Scientist: The target is a DUF3143 domain-containing protein from an unclassified Pseudanabaena.

Target sequence: MHLPSSDTPLYNHPLPAIESWLQNQGCKQDKNNVSSWYVRRNGWEAEISMDIEEIRVRYINAIAGNKDIQRVFPYSLSRRDIEDAIFTGP

Starting antibody Fv, heavy chain (HC) and light chain (LC), each numbered sequentially: VH: QVQLVQSGAEVKKPGASVKVSCKASGYTFTKYTHVWVRQAPGQGLEWMGDLFVSIGKAFYSENFKGRVTMTRDTSTSTVYMELSSLRSEDTAVYYCARIVLLYKYFSHWGQGTLVTVSS VL: DIQMTQSPSSLSASVGDRVTITCQASQDIYGDVSWYQQKPGKAPKLLIYYTDKLADGVPSRFSGSGSGQDYTLTISSLQPEDFATYYCLQHVFGTATFGQGTKLEIK

Structure prediction before any mutation:
Amino acid sequence: MHLPSSDTPLYNHPLPAIESWLQNQGCKQDKNNVSSWYVRRNGWEAEISMDIEEIRVRYINAIAGNKDIQRVFPYSLSRRDIEDAIFTGP
Amino acid sequence: QVQLVQSGAEVKKPGASVKVSCKASGYTFTKYTHVWVRQAPGQGLEWMGDLFVSIGKAFYSENFKGRVTMTRDTSTSTVYMELSSLRSEDTAVYYCARIVLLYKYFSHWGQGTLVTVSS
Amino acid sequence: DIQMTQSPSSLSASVGDRVTITCQASQDIYGDVSWYQQKPGKAPKLLIYYTDKLADGVPSRFSGSGSGQDYTLTISSLQPEDFATYYCLQHVFGTATFGQGTKLEIK
Repeated sequence: MHLPSSDTPLYNHPLPAIESWLQNQGCKQDKNNVSSWYVRRNGWEAEISMDIEEIRVRYINAIAGNKDIQRVFPYSLSRRDIEDAIFTGP
Repeated sequence: QVQLVQSGAEVKKPGASVKVSCKASGYTFTKYTHVWVRQAPGQGLEWMGDLFVSIGKAFYSENFKGRVTMTRDTSTSTVYMELSSLRSEDTAVYYCARIVLLYKYFSHWGQGTLVTVSS
Repeated sequence: DIQMTQSPSSLSASVGDRVTITCQASQDIYGDVSWYQQKPGKAPKLLIYYTDKLADGVPSRFSGSGSGQDYTLTISSLQPEDFATYYCLQHVFGTATFGQGTKLEIK
């Protein structure tokens, strides 16, 4: 899928382009919940949820005591900003 | 219950400006993008621009670039559209609506505000 | 900008008829199309979003289909309350374009 420029707000991407972007980042889509994506990186893992108003990220067991960190990003942010925020890790 | 309530009808002369308000209730105002759409008498719908309330930034149709300004007041949950240098062709009903960002549709609409431009 | 060509511009039909309204985009819009109903003096009302998803509270006689550049709204059995003007909308790449509308009138 051809992506708009990375300075483009995520809102201005077709939904297949956002899905292609997540796949290119190494995320796997949940077969039973198509809005839910999972990514494992070196030293961290996260669930990425595409909500109707925002992207929600849950970094799994990111705090001592097996606690998660949750962050939210509005679709009005550029793809670059969201990418940097999510994939840098917790 | 989601509601968008717009300001009342306006009569303006050519060359003037108009500012239409749209007060939101029943949802978390700052989480949603809002749109302005107009409709001239007997004509179709015309998109004017989107206002991203969360960041206070607007993206305008090229057809209105330079004449339209969209703003918000988060303390009153109100969005505004101001159209300057009015012409007779700007006579229309002006609607605000709330956008659902994931699927890019206009889920809830205000009742409309008639702006009449006449000499 | 992406043009949306809606057809027909007007249509006469009877209660119980099946009606099809089409929109053609000037380029691929990847299913980012929504359909609105508007009655005189009223704001538009959402019917269908993202090609074929039925909005809450909209009767199942309304359906949407399409892909690429070509999209269709179908009303399977017209009711008296369905006589209105219908608009398609694309909003893919930061600008939005309505079709010019289809006025559906009682025959």

Colleague: Every structure and binding effect here is computed, and none is measured.

Scientist: What happens with HC Tyr32 to His, HC Leu102 to Tyr and LC Phe93 to Ser?

Colleague: That mutant is predicted to bind worse. In the starting design, HC Tyr32 rests on target Glu53 and LC Phe93 on target Pro14. HC Leu102 touches target Ile52 and Tyr75 and makes a backbone hydrogen bond with Ile52. The mutant has no reliable model, so its contacts are unknown.

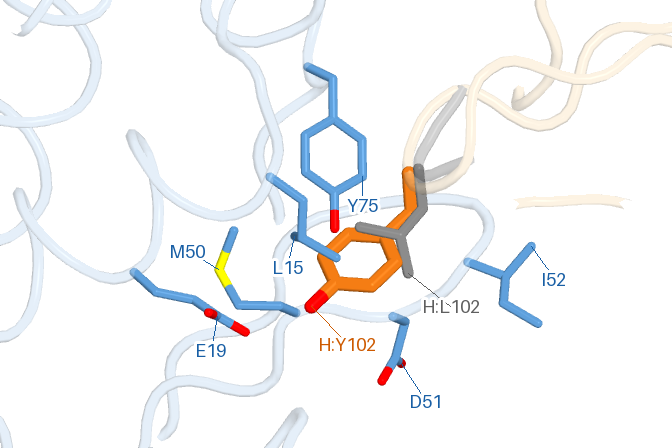
HC Leu102 to Tyr near target Ile52 and Tyr75, with the old side chain gray, the new one orange and target residues blue. Only one of the repeated predictions is pictured each time, with dashes for its possible hydrogen bonds; some don't hold up in repeat predictions, and the text doesn't count them.

Scientist: And HC Ile99 to Leu, HC Leu101 to Lys and LC His91 to Asn?

Colleague: These are expected to help, and the mutant becomes the incumbent, the design to beat. HC Lys101 keeps leucine's contacts with target Tyr11 and Tyr75 and adds a salt bridge to Glu53. Lysine plausibly suits this spot because its hydrocarbon stem can lie against rings while its charged tip meets an acid. HC Leu99 sits more firmly on target Tyr11, whereas LC Asn91 gives up histidine's hydrogen bond and packing there.

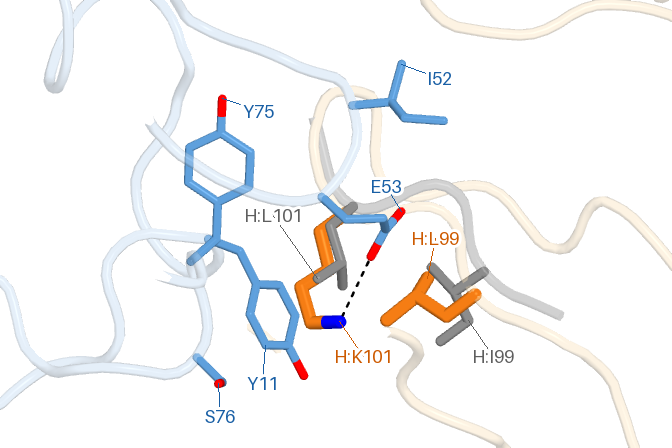
HC Leu101 to Lys and Ile99 to Leu, with target Tyr11, Glu53 and Tyr75.

Scientist: What about HC Lys104 to Ser with LC Val92 to Ile?

Colleague: The pair is predicted to be very harmful. HC Lys104, in CDR-H3, hydrogen-bonds to the backbone of target Tyr11 and His13, and LC Val92 lies against target Pro14. Serine is probably too short for those bonds, though the mutant's placement is too uncertain to check.

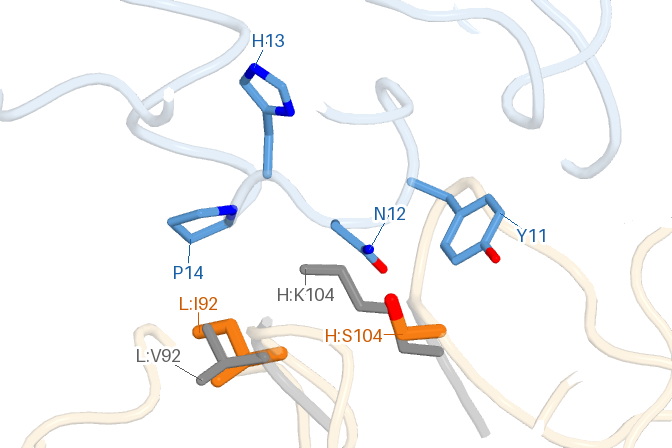
LC Val92 to Ile and HC Lys104 to Ser, beside target Tyr11, His13 and Pro14.

Scientist: Suppose we take HC Ser54 to Asn, HC Leu102 to Phe and LC Val92 to Asn.

Colleague: Binding is predicted to be much worse. The substitutions replace a hydrogen-bond partner of target Ser76 and nonpolar contacts with target Ile52, Tyr75 and Pro14. Neither mutant with a ring at HC 102 yields a dependable complex, which may mean that space is tight, but both carry other changes.

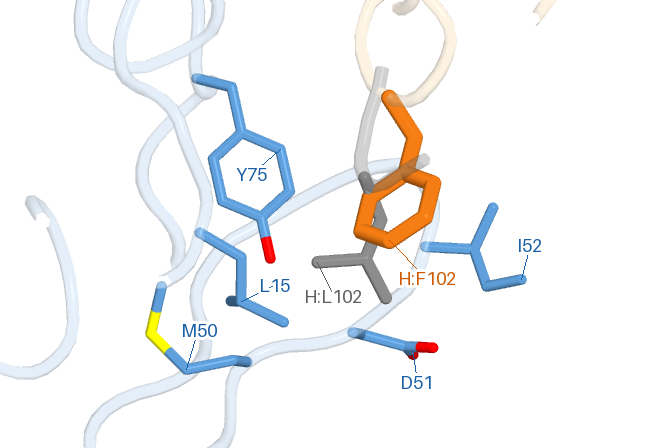
HC Leu102 to Phe, among target Met50, Ile52 and Tyr75.

Scientist: How does HC Tyr32 to Arg fare with LC Tyr50 to His?

Colleague: It is expected to hurt. HC Arg32 gains a salt bridge to target Glu53 and touches Ile52, and backbone hydrogen bonds appear elsewhere. LC His50, however, only grazes target Leu15, which tyrosine covered. That lost packing may outweigh the gains, especially as HC Lys101 already pairs with the same glutamate.

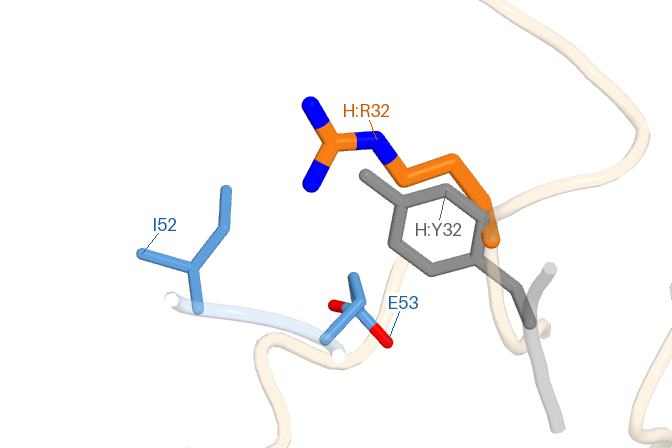
HC Tyr32 to Arg, next to target Ile52 and Glu53.

Scientist: In CDR-L3, what do LC Phe93 to Tyr and LC Gly94 to Ser do?

Colleague: The mutant is predicted to bind worse. LC Tyr93 stays on target Pro14, while LC Ser94 adds hydrogen bonds to target Asn12 and the Tyr11 backbone. These contacts don't explain the loss.

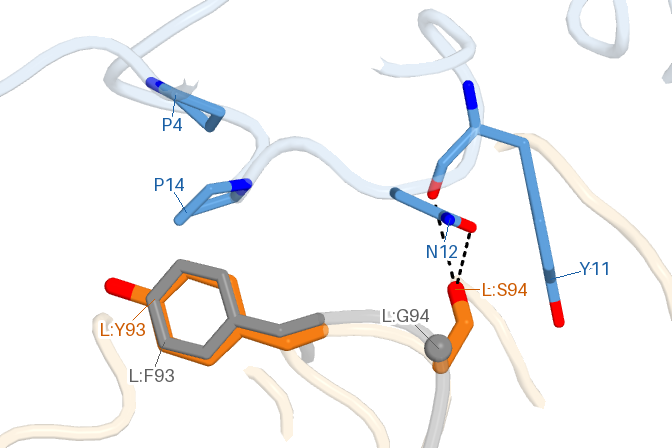
LC Phe93 to Tyr and Gly94 to Ser, with target Tyr11, Asn12 and Pro14.

Scientist: And LC Tyr50 to Ser with LC Val92 to Gln?

Colleague: Those are expected to hurt badly. Polar side chains replace the ring on target Leu15 and the valine on target Pro14, and no trustworthy arrangement emerges. Ile, Asn and Gln at LC 92 have all appeared in much poorer mutants, suggesting a snug fit for valine, though none is tested alone.

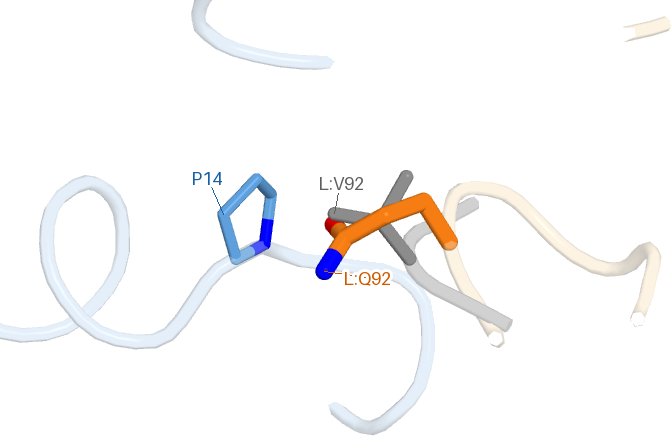
LC Val92 to Gln, beside target Pro14.

Scientist: What comes of HC Ile55 to Glu and LC Asp32 to Ser?

Colleague: This mutant is predicted to bind much better and takes over as the incumbent. HC Ile55, in CDR-H2, has no lasting target contact, but glutamate hydrogen-bonds to target Ser76. LC Asp32 only brushes target Pro14 and Leu15, and serine makes no stable contact. The gain could come from the new bond, from removing a charge beside a nonpolar patch, or both.

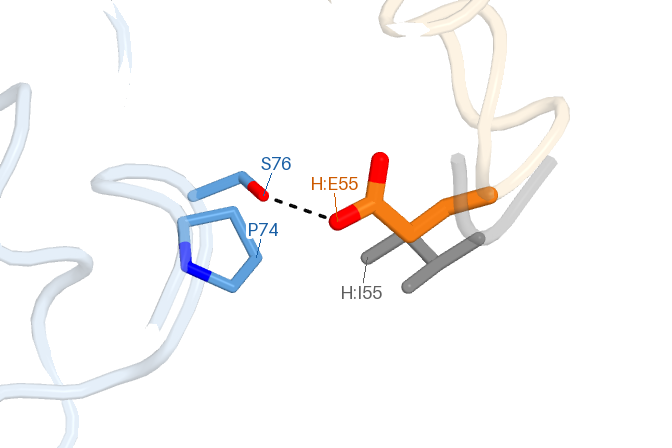
HC Ile55 to Glu, near target Pro74 and Ser76.

Scientist: Take HC Phe52 to Tyr, HC Leu99 to Met and LC Tyr50 to Phe.

Colleague: Together they are predicted to be very harmful. LC Phe50 still covers target Leu15, and HC Val100 gains contact with target Ile52. But HC Tyr52 and Met99 both lose target Tyr11, as does the stem of HC Lys104, and a hydrogen bond that LC Asn91 makes to it in the incumbent disappears. Loosening the grip on that tyrosine is the likely cost.

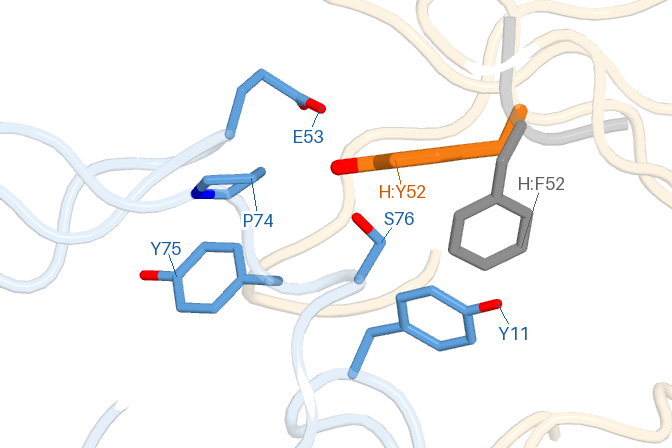
HC Phe52 to Tyr, with target Tyr11 and Ser76.

Scientist: How about HC Lys104 to Leu and LC Phe93 to Val?

Colleague: Much worse binding is predicted, and the complex cannot be modelled with confidence. Leucine's side chain cannot donate lysine's hydrogen bonds to the backbone of target Tyr11 and His13, and valine offers target Pro14 less surface than a ring does.

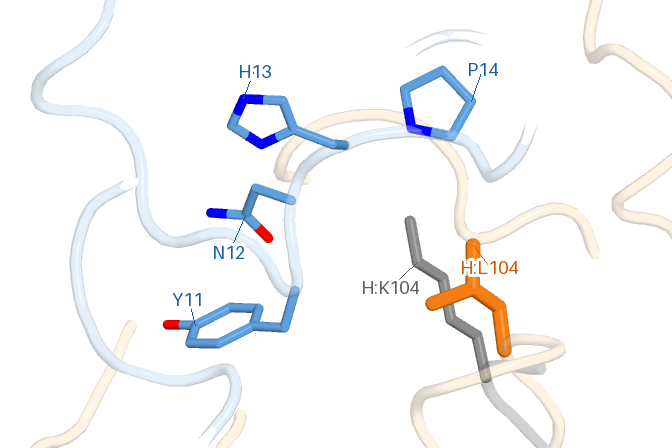
HC Lys104 to Leu, near target Tyr11 and His13.

Scientist: What if HC Tyr32 to Thr accompanies LC Tyr50 to Phe?

Colleague: That combination is predicted to be helpful, making it the new incumbent. LC Phe50 keeps the contact with target Leu15, so the hydroxyl seems dispensable. HC Thr32 largely withdraws from target Ile52 and Glu53. Meanwhile HC Arg98 gains a salt bridge to target Glu53, HC Val100 meets Ile52 and HC Lys31 settles against Glu54, though HC Lys101 and LC Asn91 each lose a hydrogen bond. The smaller threonine may make room for its neighbours.

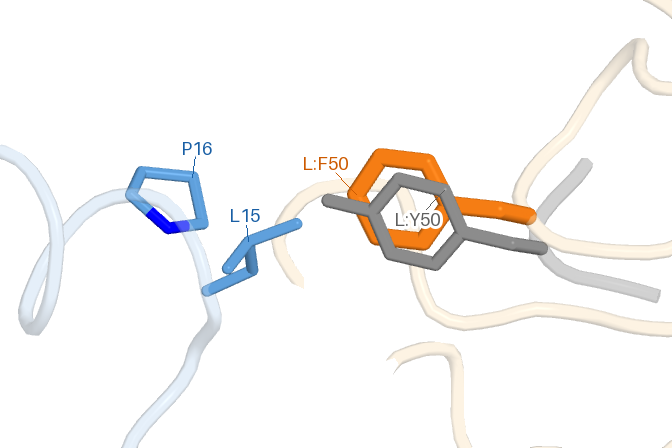
LC Tyr50 to Phe, beside target Leu15 and Pro16.

Scientist: And HC Phe52 to Leu with HC Tyr103 to His?

Colleague: They are expected to hurt. HC Leu52 keeps target Ser76 but loses Tyr11, and HC Leu99 and Lys104 also stop packing against that ring. HC His103 scarcely reaches target Leu15, where tyrosine rested. Two hydrophobic contact sites thin out, and either could be responsible.

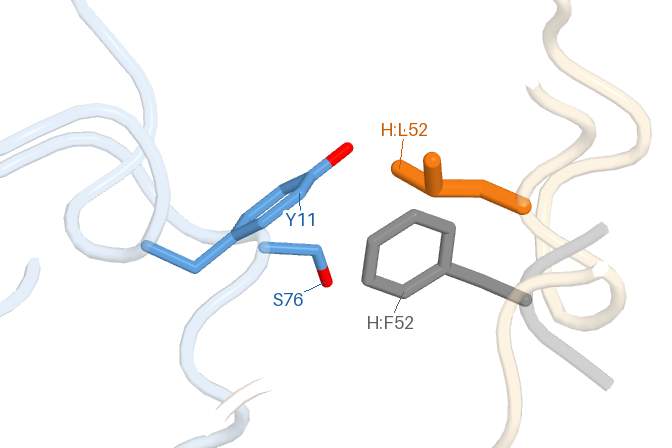
HC Phe52 to Leu, with target Tyr11 and Ser76.

Scientist: What do LC Phe50 to Ile and LC Phe93 to Trp give?

Colleague: A mutant predicted to bind worse. LC Trp93 keeps its contacts with target Pro14 and Asn12 and extends to Pro4, and LC Asn91 regains its bond to target Tyr11. But LC Ile50 loses target Leu15, suggesting that this position needs the reach of a large ring as well as hydrophobicity.

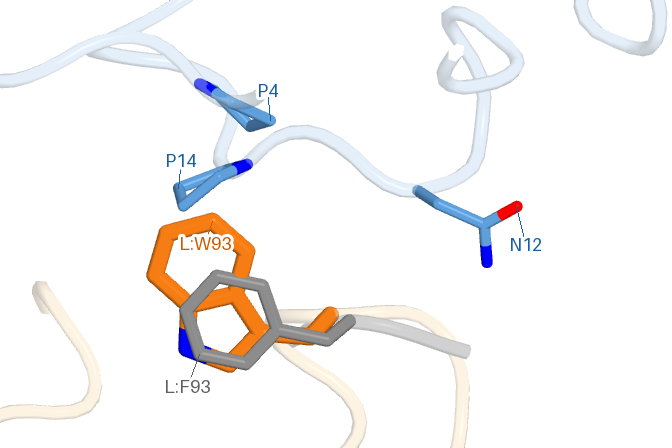
LC Phe93 to Trp, among target Pro4, Asn12 and Pro14.

Scientist: Consider HC Leu99 to Glu, HC Lys101 to Leu and LC Phe93 to Tyr.

Colleague: The set is expected to hurt greatly. HC Glu99 leaves target Tyr11. HC Leu101 still touches target Tyr11 and Tyr75 but loses the Glu53 salt bridge and the Ile52 backbone bond. LC Tyr93 reaches target Pro4 while losing its backbone bond to Asn12. Making CDR-H3 more negative probably suits this acidic stretch of target poorly.

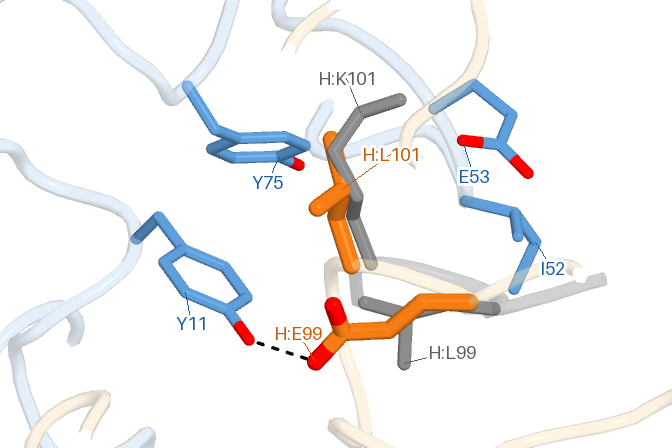
HC Lys101 to Leu and Leu99 to Glu, with target Tyr11, Ile52, Glu53 and Tyr75.

Scientist: What about HC Thr32 to Tyr, HC Lys101 to Leu and LC Phe50 to Tyr?

Colleague: Restoring those starting residues is predicted to be very harmful. HC Tyr32 returns to target Ile52 and Glu53, and LC Tyr50 stays on target Leu15. HC Leu101 keeps lysine's packing and backbone bond, yet target Glu53 loses its salt bridges to both HC 101 and HC Arg98. That points to the charge pairing as important.

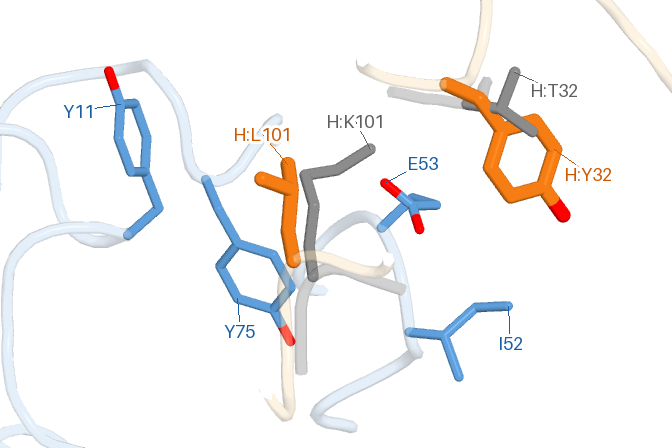
HC Lys101 to Leu and Thr32 to Tyr, near target Ile52 and Glu53.

Scientist: And HC Lys101 to Phe with HC Lys104 to Ser?

Colleague: This one is predicted to bind far worse. It removes both the charge facing target Glu53 and the long donor reaching the backbone of target Tyr11 and His13. Where the mutant would sit is unresolved.

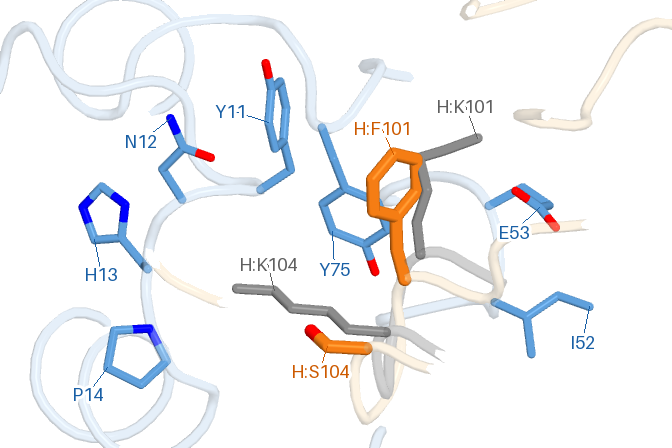
HC Lys101 to Phe and Lys104 to Ser, with target Tyr11, His13, Glu53 and Tyr75.

Scientist: How do HC Lys101 to His, LC Tyr30 to Phe and LC Phe50 to Thr fare?

Colleague: They are expected to hurt substantially. HC His101, likely neutral, offers target Glu53 a hydrogen bond in place of the salt bridge and loses the backbone bond to Ile52. LC Thr50 loses target Leu15. LC Phe30 keeps tyrosine's contacts with target Met1, Pro14 and Pro16, so the other two substitutions look more suspect.

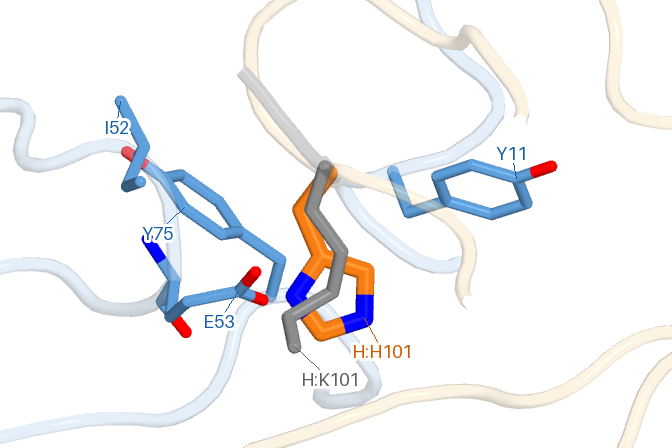
HC Lys101 to His, among target Tyr11, Glu53 and Tyr75.

Scientist: What happens with HC Lys104 to Gln and LC Tyr30 to Phe?

Colleague: The mutant is predicted to bind much worse. LC Phe30 again keeps its contacts, and HC Gln104 preserves the hydrogen bonds to the backbone of target Tyr11 and His13. However, both it and HC Leu99 stop packing against Tyr11, and HC Phe52 and Lys101 lose some contact too. Lysine's stem or charge may matter beyond those bonds, although a role for the LC Tyr30 hydroxyl cannot be excluded.

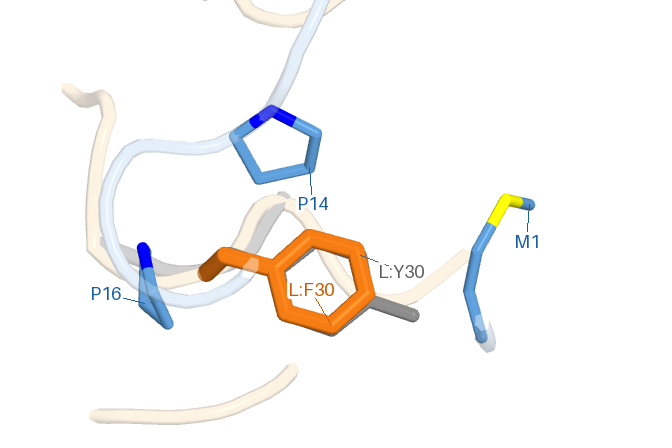
LC Tyr30 to Phe, beside target Met1, Pro14 and Pro16.

Scientist: Which design is best overall?

Colleague: The incumbent, which carries HC Thr32, Glu55, Leu99 and Lys101 with LC Ser32, Phe50 and Asn91. It is predicted to bind much better than the starting design, and its interface is modelled confidently.

Final sequence: VH: QVQLVQSGAEVKKPGASVKVSCKASGYTFTKTTHVWVRQAPGQGLEWMGDLFVSEGKAFYSENFKGRVTMTRDTSTSTVYMELSSLRSEDTAVYYCARLVKLYKYFSHWGQGTLVTVSS VL: DIQMTQSPSSLSASVGDRVTITCQASQDIYGSVSWYQQKPGKAPKLLIYFTDKLADGVPSRFSGSGSGQDYTLTISSLQPEDFATYYCLQNVFGTATFGQGTKLEIK

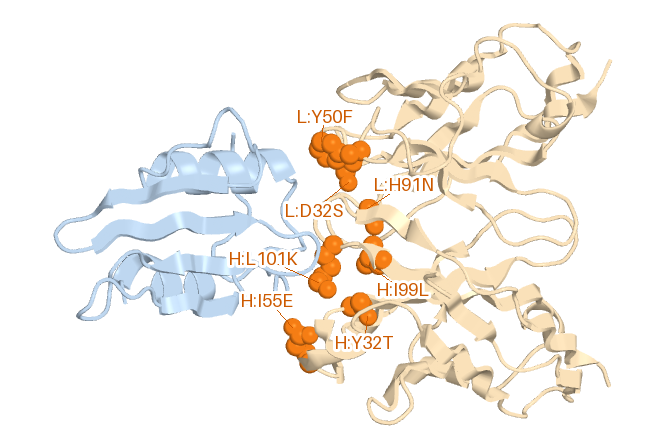
The final complex, with the target pale blue, the binder pale orange and side chains that differ from the start as orange spheres.

Scientist: So what does this target want from a binder?

Colleague: The predictions favor positive charge toward target Glu53 and Glu54, supplied by HC Lys101, Arg98 and Lys31, with a small threonine nearby at HC 32. They favor surrounding target Tyr11 with HC Phe52, Leu99 and both CDR-H3 lysines, Lys101 and Lys104, the latter also bonding to the target backbone. HC Val100 and Leu102 give target Ile52 aliphatic partners, and HC Glu55 gives target Ser76 a hydrogen-bond acceptor.

For target Pro14, Leu15 and Pro16, they favor large rings at LC 30, 50 and 93 and HC 103, a compact valine at LC 92 and a neutral LC 32.

They argue against replacing either CDR-H3 lysine, putting a ring at HC 102 or an acid at HC 99, or shrinking the rings over target Leu15. Every mutant combines substitutions, so these preferences for single positions remain inferences.